# Side-chain swaps in a nanobody against an AgmX/PglI domain protein

The target was an AgmX/PglI C-terminal domain-containing protein from a Deltaproteobacteria bacterium.

Target sequence: MSVLLFVFACATTPSSAPAASADASSASPPEAVKKVVKKQSGQVRYCYESQLKHNPSLAGRMELTFVVEAGQVTKGWVAANTTGDDVLAECVATKVMTWRFPADVSGEFTYPFSLTPAQSTRSEAGRD

Starting nanobody, numbered sequentially rather than by an antibody scheme: EVQLVESGGGLVQAGGSLRLSCVASGITIDDDLIAWYRQPPGNERDWVATIWFPSLFYADSVKGRFTVSRDNAKNTLYLQMNSLEPEDTATYYCWDDDNEIWGQGTLVTVSS

Backbone model:
Amino acid sequence: MSVLLFVFACATTPSSAPAASADASSASPPEAVKKVVKKQSGQVRYCYESQLKHNPSLAGRMELTFVVEAGQVTKGWVAANTTGDDVLAECVATKVMTWRFPADVSGEFTYPFSLTPAQSTRSEAGRD
Amino acid sequence: EVQLVESGGGLVQAGGSLRLSCVASGITIDDDLIAWYRQPPGNERDWVATIWFPSLFYADSVKGRFTVSRDNAKNTLYLQMNSLEPEDTATYYCWDDDNEIWGQGTLVTVSS
């Protein structure tokens, strides 16, 4: 009978906080994003090297903006591009749609890339 | 050497405000990912807020109350803390993710 109405509400209540503090010591969302972007830098390099075949002096800065919802990219675009190469920008924007982040990451992020033809190795650290 | 030095901590009543500073030396912090973390007494460090040009990020627990900003001329990061609650009591640290350096911390105590 209706004593059980309170059992329904009573039996399901404990939201425990004590164990959650260990998870809160993990990297912040922006730090986690930065780590993933650096791990995926080979895809950005692939896009860049593909365009270098057509323009060996291709260089500049791109600002990649993307929206993450629960670890998945839902939108991505190049917000600023001083390289003058729209194919490069489109290539990078397409690659970012395949990236995966930790499931607790959500938000809008902007990552700057500095691209120079004199560098053959991993120089795009997101700072110029 | 590269150093981050926090200041501006102290004792404040609940509902009050404080502004923390993080002064960098030995580096320019223009494009670095710089974050505020806090460590409540007896607990682990928790992320608070980040400035990562051109973006700002906040933990849900501080959104709308805390604002991070930067003064490039002074090579200084700020954390404006408003509507402080006793749960905001902690030692506050700044972190430069690019140089992997912590500051020494500044204590904030919020009394009820």

All structures and effects here came from computer predictions, not from measurements.

1. The first mutant put tyrosine in place of Asp98, a CDR3 residue that formed a salt bridge with the target's Lys34. It was predicted to bind far less strongly than the starting design, which remained the baseline. The model could not place it reliably, probably because a neutral, bulky ring could not replace the charge pairing.

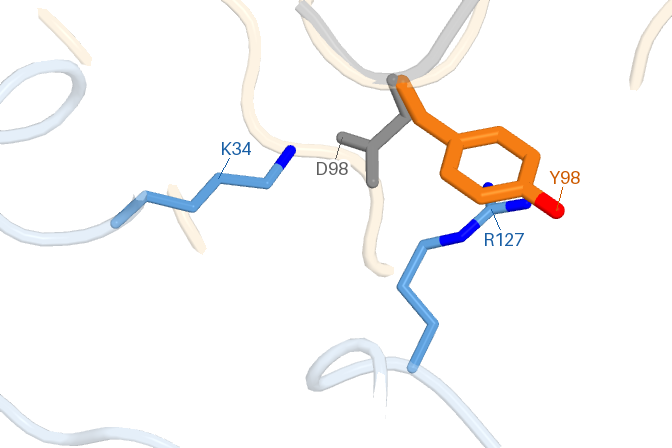
Tyrosine in place of Asp98, overlaid on the earlier pose with target Lys34 and Arg127 (old side chain gray, new one orange, target residues blue). Throughout, dashed lines are the polar contacts of just the one model drawn; the text follows the consensus of the predictions, so the two can differ.

2. Next came leucine in place of Asp97 in CDR3. This aspartate also paired with the target's Lys34, but lay against the like-charged Glu31. The swap appeared to impair predicted binding. Leucine touched target Glu31, Lys34 and Lys35, and the nanobody's Asp31 gained a backbone hydrogen bond to Lys34. The salt bridge was apparently worth more than relief from the repulsion.

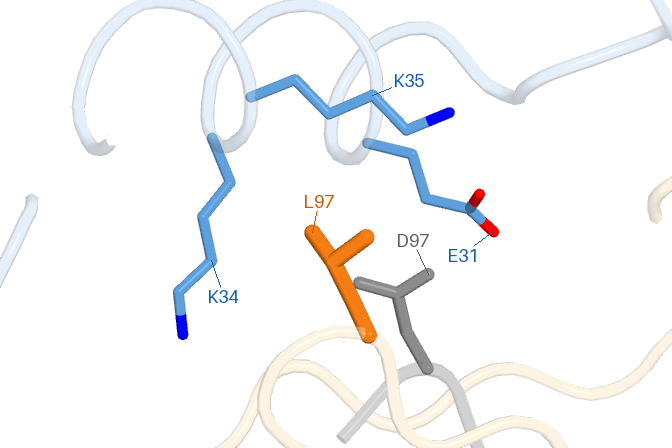
Leucine in place of Asp97, with target Glu31, Lys34 and Lys35.

3. This mutant had glutamate in place of Asp30 in CDR1 and glutamine in place of Ser55 in CDR2. Asp30 had no stable contact, and Ser55 only grazed the target's Thr110. The pair made for a better predicted binder and became the baseline. Glu30 stayed out of contact, while Gln55 rested on Thr110 and hydrogen-bonded to its backbone. Glutamine's longer reach was a plausible cause, though neither swap was tested alone.

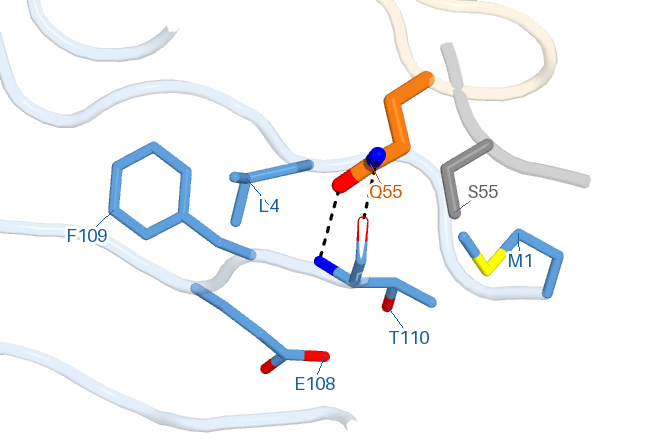
Glutamine in place of Ser55, with target residues including Glu108, Phe109 and Thr110.

4. Tyrosine went in place of Thr50, a CDR2 residue nestled against the target's Pro30. In the model, this mutant seemed to bind much more weakly than the baseline. No dependable pose emerged, suggesting that the space beside the proline suited a small side chain and could not take a ring.

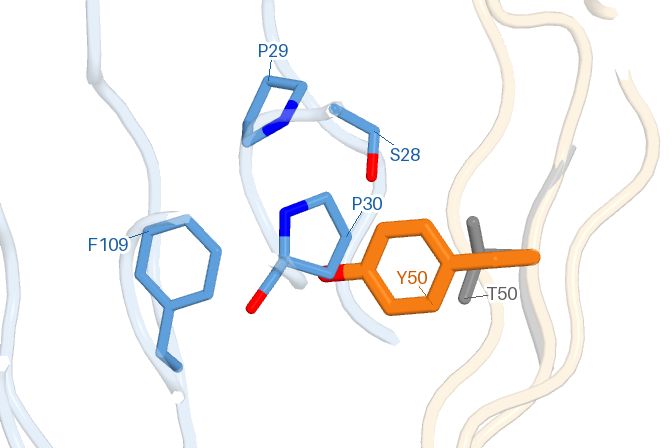
Tyrosine in place of Thr50, overlaid on the earlier pose with target Ser28, Pro29, Pro30 and Phe109.

5. Phenylalanine in place of Tyr58, a CDR2 residue with no lasting contact, was combined with leucine in place of Asp97, partner of the target's Lys34. Together they appeared to weaken predicted binding. Phe58 made no contact either, and Leu97 lay against target Glu31 and Lys34 without a salt bridge, echoing the result for leucine alone.

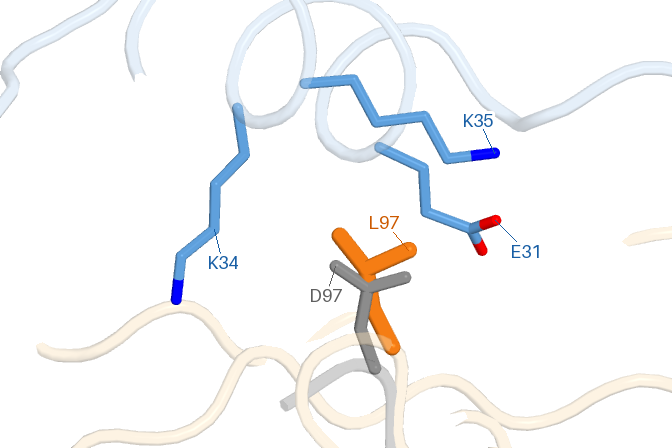
Leucine in place of Asp97, with target Glu31, Lys34 and Lys35.

6. Here isoleucine went in place of Leu56, which sat out of contact in CDR2, and arginine in place of Asp97, next to the target's Glu31 and Lys34. The result was a far worse predicted binder, with no reliable pose. Arginine might have complemented Glu31, but it also set a positive charge beside Lys34, a likelier problem than the mild change at 56.

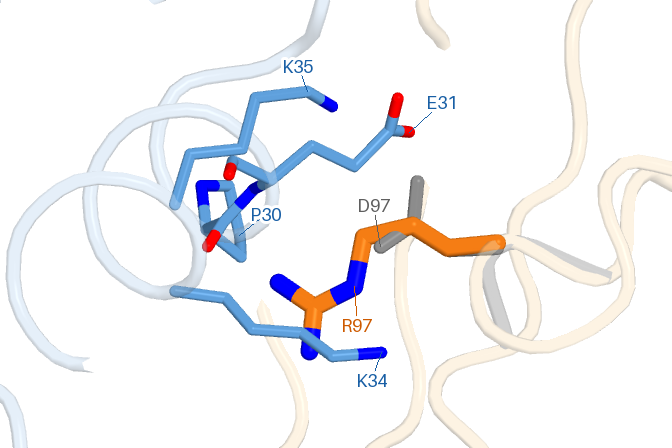
Arginine in place of Asp97, overlaid on the earlier pose with target Pro30, Glu31, Lys34 and Lys35.

7. Glutamate went in place of Pro54 in CDR2, which had no stable target contact in the baseline. This mutant was predicted to bind far more strongly and became the new baseline. Glu54 made no contact itself, but the pose shifted. The nanobody's Phe53 now lay on target Tyr111 and Pro112, and its Trp52 on Val33, while its Tyr37 lost some packing against Glu31. Removing the rigid proline may have let the loop seat its aromatic rings better.

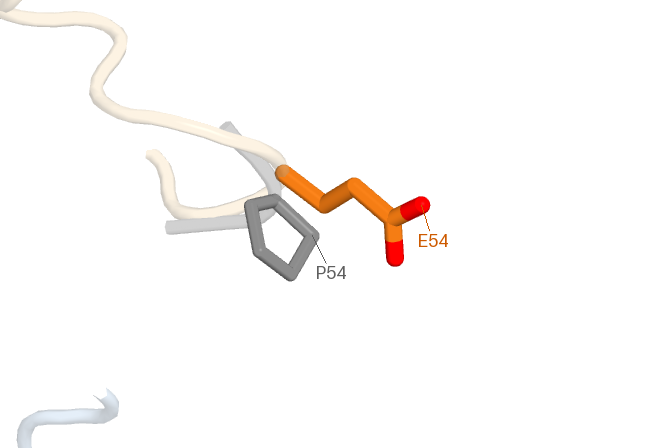
Glutamate in place of Pro54, with the old binder overlaid on the new pose and no target residue close enough to draw.

8. The next mutant carried aspartate in place of the non-contacting Glu30 and asparagine in place of Gln55, which hydrogen-bonded to the backbone of the target's Thr110. The swaps appeared to impair modelled binding severely. Asn55 kept that bond but leaned on target Phe109, and the nanobody's Trp52 lost touch with target Pro30. The shorter amide may have pulled the loop out of position, although Asp30 could have contributed.

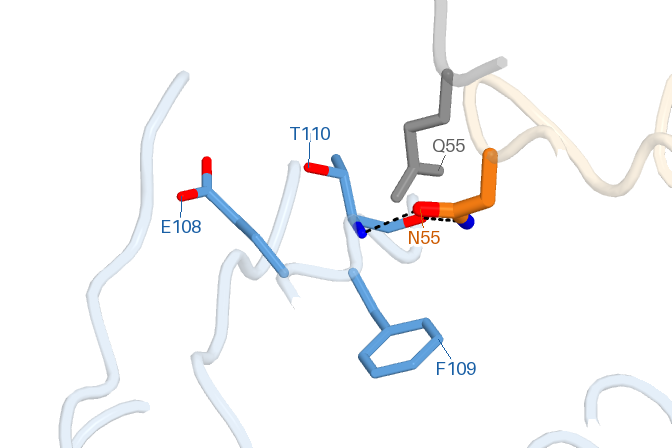
Asparagine in place of Gln55, with target Glu108, Phe109 and Thr110.

9. Tryptophan went in place of Phe53, the CDR2 ring lying on the target's Tyr111 and Pro112. This made for an essentially unchanged predicted binder, so the baseline stayed. Tryptophan touched the same two residues, suggesting that this patch accepted either aromatic and had little more to offer a larger one.

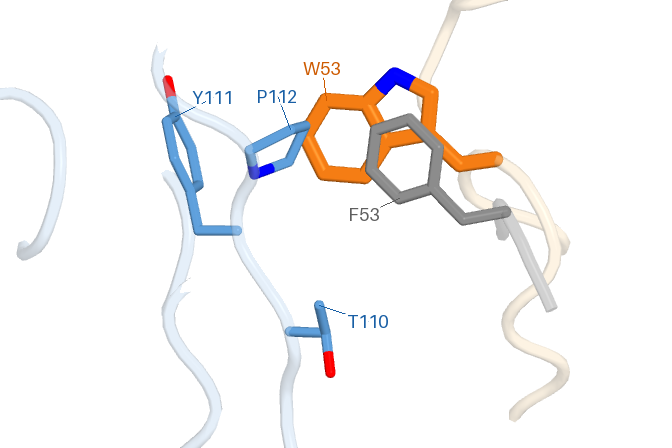
Tryptophan in place of Phe53, with target Thr110, Tyr111 and Pro112.

10. Valine in place of Glu100 came with leucine in place of Ile101, both at CDR3 positions without regular target contact. The mutant was expected to bind about as strongly as the baseline and was not adopted. Neither new side chain engaged the target, which probably explained the indifference.

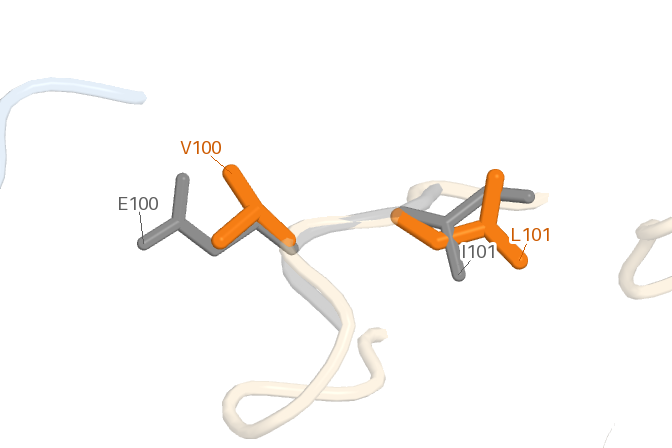
Valine in place of Glu100 and leucine in place of Ile101, with the old binder overlaid on the new pose and no target residue close enough to draw.

11. Aspartate in place of the non-contacting Glu30 and serine in place of Gln55, which held the target's Thr110, restored two starting residues. This appeared to weaken predicted binding greatly. Ser55 made no stable contact, and the nanobody's Phe53 traded target Tyr111 for Glu63. The Glu30 and Gln55 pair thus still seemed important alongside Glu54, perhaps because glutamine anchored the loop.

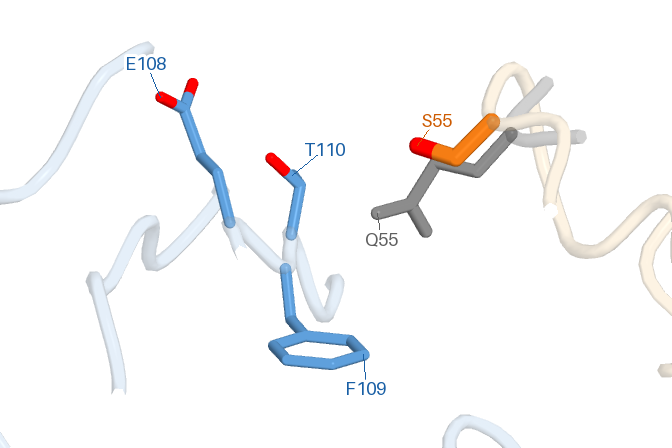
Serine in place of Gln55, with target Glu108, Phe109 and Thr110.

12. Histidine went in place of Ala35, a CDR1 residue that just brushed the target's Glu31, and tryptophan in place of Asp97, partner of target Lys34. They made for a much worse predicted binder. His35 hydrogen-bonded to Glu31 and Trp97 touched target Glu31, Lys34 and Lys35, but in a different pose and without the salt bridge. The added bulk may not have fitted the previous arrangement.

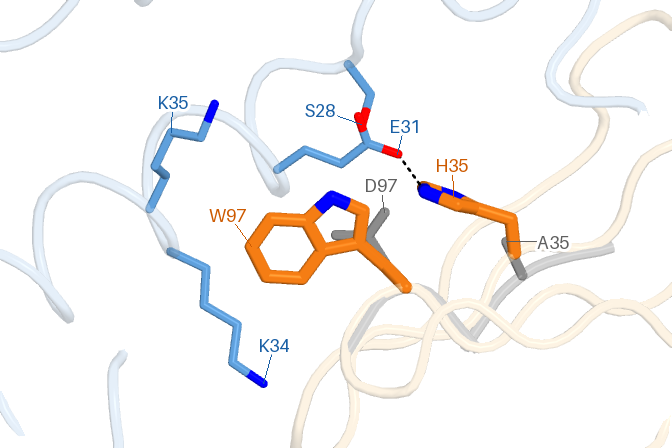
Histidine in place of Ala35 and tryptophan in place of Asp97, with the old binder overlaid on the new pose and target Ser28, Glu31, Lys34 and Lys35.

13. Tyrosine in place of Asp98, which paired with the target's Lys34, was joined by aspartate in place of the non-contacting Ile101. The model suggested far weaker binding than the baseline's. Neither new residue held onto the target. The nanobody's Trp95 met target Glu31, but its Phe53 left Tyr111. As in the first mutant, the missing salt bridge was the likely culprit.

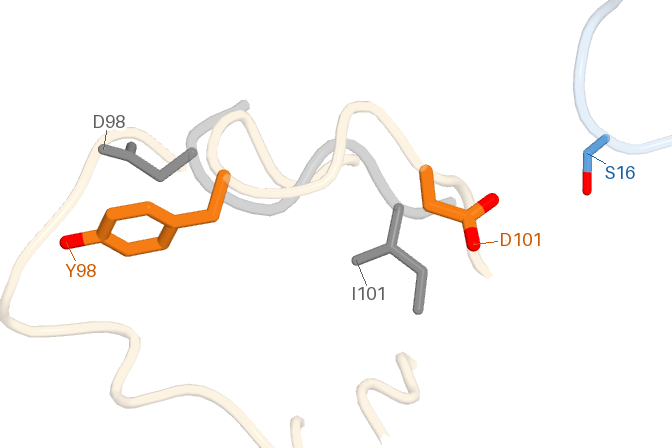
Tyrosine in place of Asp98 and aspartate in place of Ile101, with the old binder overlaid on the new pose and target Ser16.

14. Arginine went in place of Phe53, which covered the target's Tyr111 and Pro112, and glycine in place of Asp97, beside target Glu31 and Lys34. These swaps appeared to damage predicted binding badly. In a different pose, Arg53 paired with target Glu63 but sat near the like-charged Arg61, while Gly97 made a backbone hydrogen bond to Lys34. The new bonds apparently could not replace the aromatic packing and the original salt bridge.

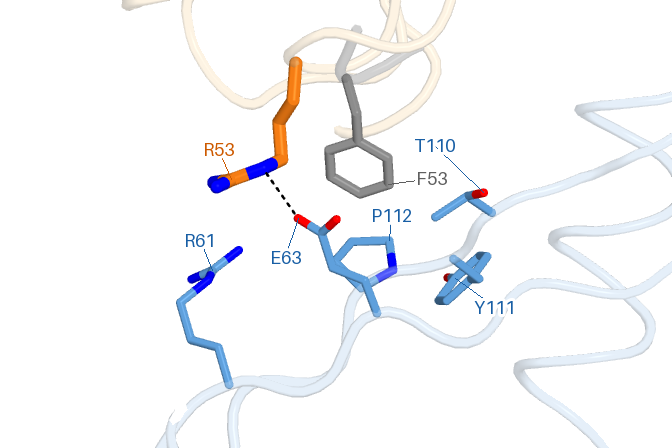
Arginine in place of Phe53, with target Arg61, Glu63, Thr110, Tyr111 and Pro112.

15. Lysine went in place of Ala35, at the edge of contact with the target's Glu31. It made for a far worse predicted binder, which the model could not position with confidence. Despite the opposite charges, there may have been too little room, which would also fit the histidine mutant.

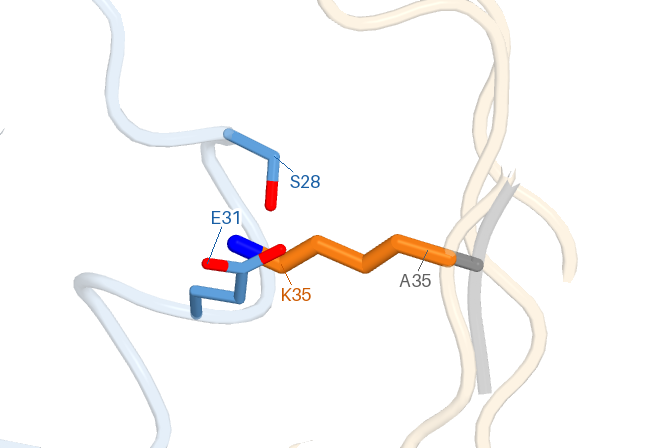
Lysine in place of Ala35, overlaid on the earlier pose with target Ser28 and Glu31.

16. This CDR2 mutant had phenylalanine in place of Trp52 and glutamate in place of Phe53. Trp52 spanned the target's Pro30, Val33, Lys34 and Tyr111, while Phe53 touched Tyr111 and Pro112. Predicted binding was far weaker than the baseline's. Phe52 reached only Tyr111, and Glu53 kept Pro112 while pairing with target Arg61. That salt bridge seemingly did not repay the lost aromatic surface, though the two effects could not be separated.

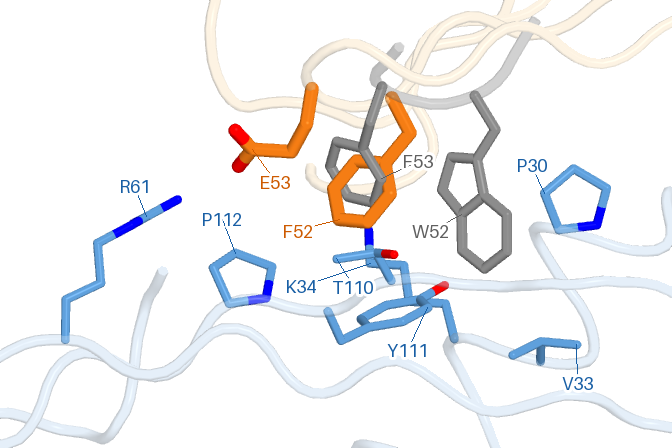
Phenylalanine in place of Trp52 and glutamate in place of Phe53, with target residues including Pro30, Arg61, Tyr111 and Pro112.

17. Tyrosine in place of Asp97, partner of the target's Lys34, came with leucine in place of the non-contacting Glu100. The pair appeared to impair modelled binding. Tyr97 rested on target Glu31 and Lys34, and Leu100 stayed clear. The nanobody's Trp95 gained a hydrogen bond to Glu31, but its Phe53 lost Tyr111. Again, packing at 97 seemed a poor substitute for charge.

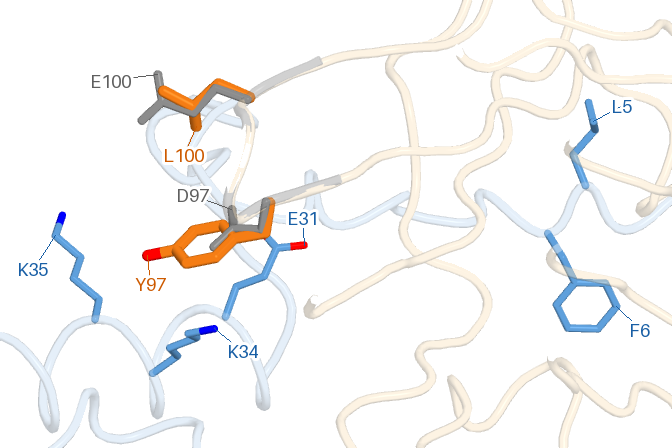
Tyrosine in place of Asp97 and leucine in place of Glu100, with target residues including Glu31, Lys34 and Lys35.

18. Glutamate went in place of Leu33, a CDR1 residue pressed against the target's Pro30, Glu31 and Lys34. This made for a much poorer predicted binder, with no trustworthy pose. Although Lys34 was nearby, the swap probably sacrificed hydrophobic packing and crowded another negative charge against Glu31.

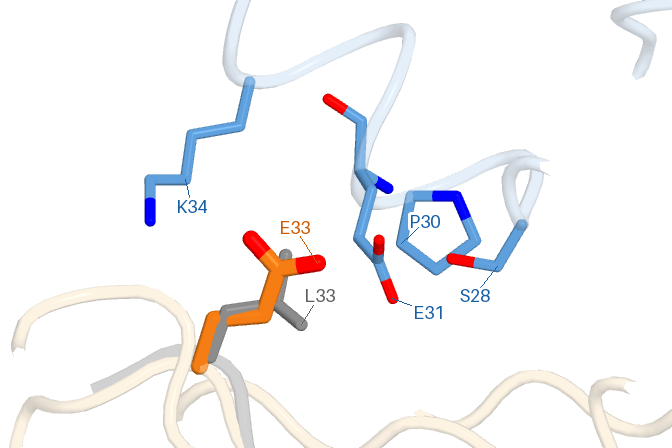
Glutamate in place of Leu33, overlaid on the earlier pose with target Ser28, Pro30, Glu31 and Lys34.

19. Valine went in place of Phe57, a CDR2 ring touching the target's Pro30 and Phe109, and glutamine in place of Asp97, partner of target Lys34. The mutant was predicted to bind far less strongly than the baseline and found no convincing pose. Valine was probably too short to span the same surface and glutamine lacked the charge, so either could have been responsible.

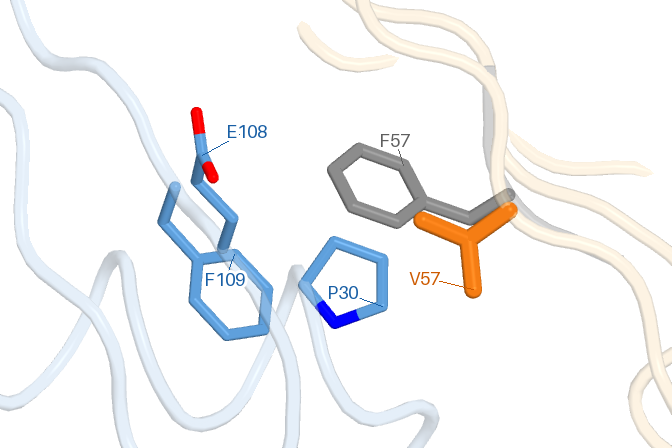
Valine in place of Phe57, overlaid on the earlier pose with target Pro30, Glu108 and Phe109.

The best design overall was the seventh mutant, carrying Glu30, Glu54 and Gln55. It had a confidently modelled interface and far stronger predicted binding than the start.

Final sequence: EVQLVESGGGLVQAGGSLRLSCVASGITIEDDLIAWYRQPPGNERDWVATIWFEQLFYADSVKGRFTVSRDNAKNTLYLQMNSLEPEDTATYYCWDDDNEIWGQGTLVTVSS

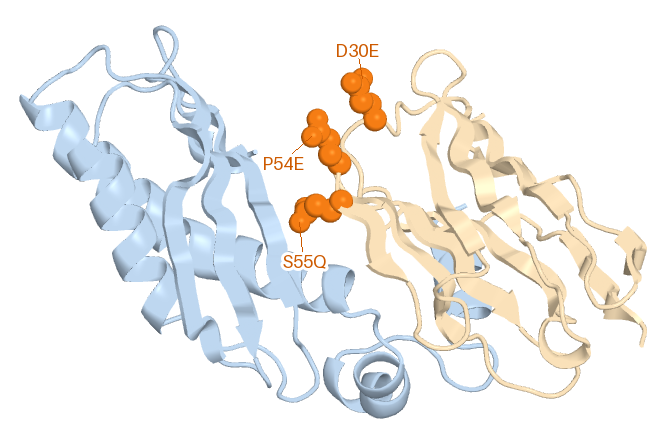
The whole final complex, with the target pale blue, the nanobody pale orange and side chains that differ from the start as orange spheres.

Against this target, the predictions favored hydrophobic cover for the helix around its Pro30. The nanobody supplied Leu33, a small Thr50 and framework Trp47, while its Trp52 and Phe57 bridged from that helix to the target strand holding Phe109 and Tyr111. Along the strand, they favored phenylalanine or tryptophan at nanobody position 53 and glutamine at 55, tested only together with Glu30, to reach the backbone of target Thr110. Glutamate beat proline at 54, apparently indirectly.

The predictions also favored keeping both Asp97 and Asp98 paired with the target's Lys34, leaving its Glu31 to hydrogen-bond with framework Tyr37. Every mutant that replaced either aspartate fared worse. They argued against bulk at nanobody positions 35 and 50 and charge at 33. Mutants with a charged residue at 53 or a smaller one at 52 or 57 also did poorly, though always with a second swap present.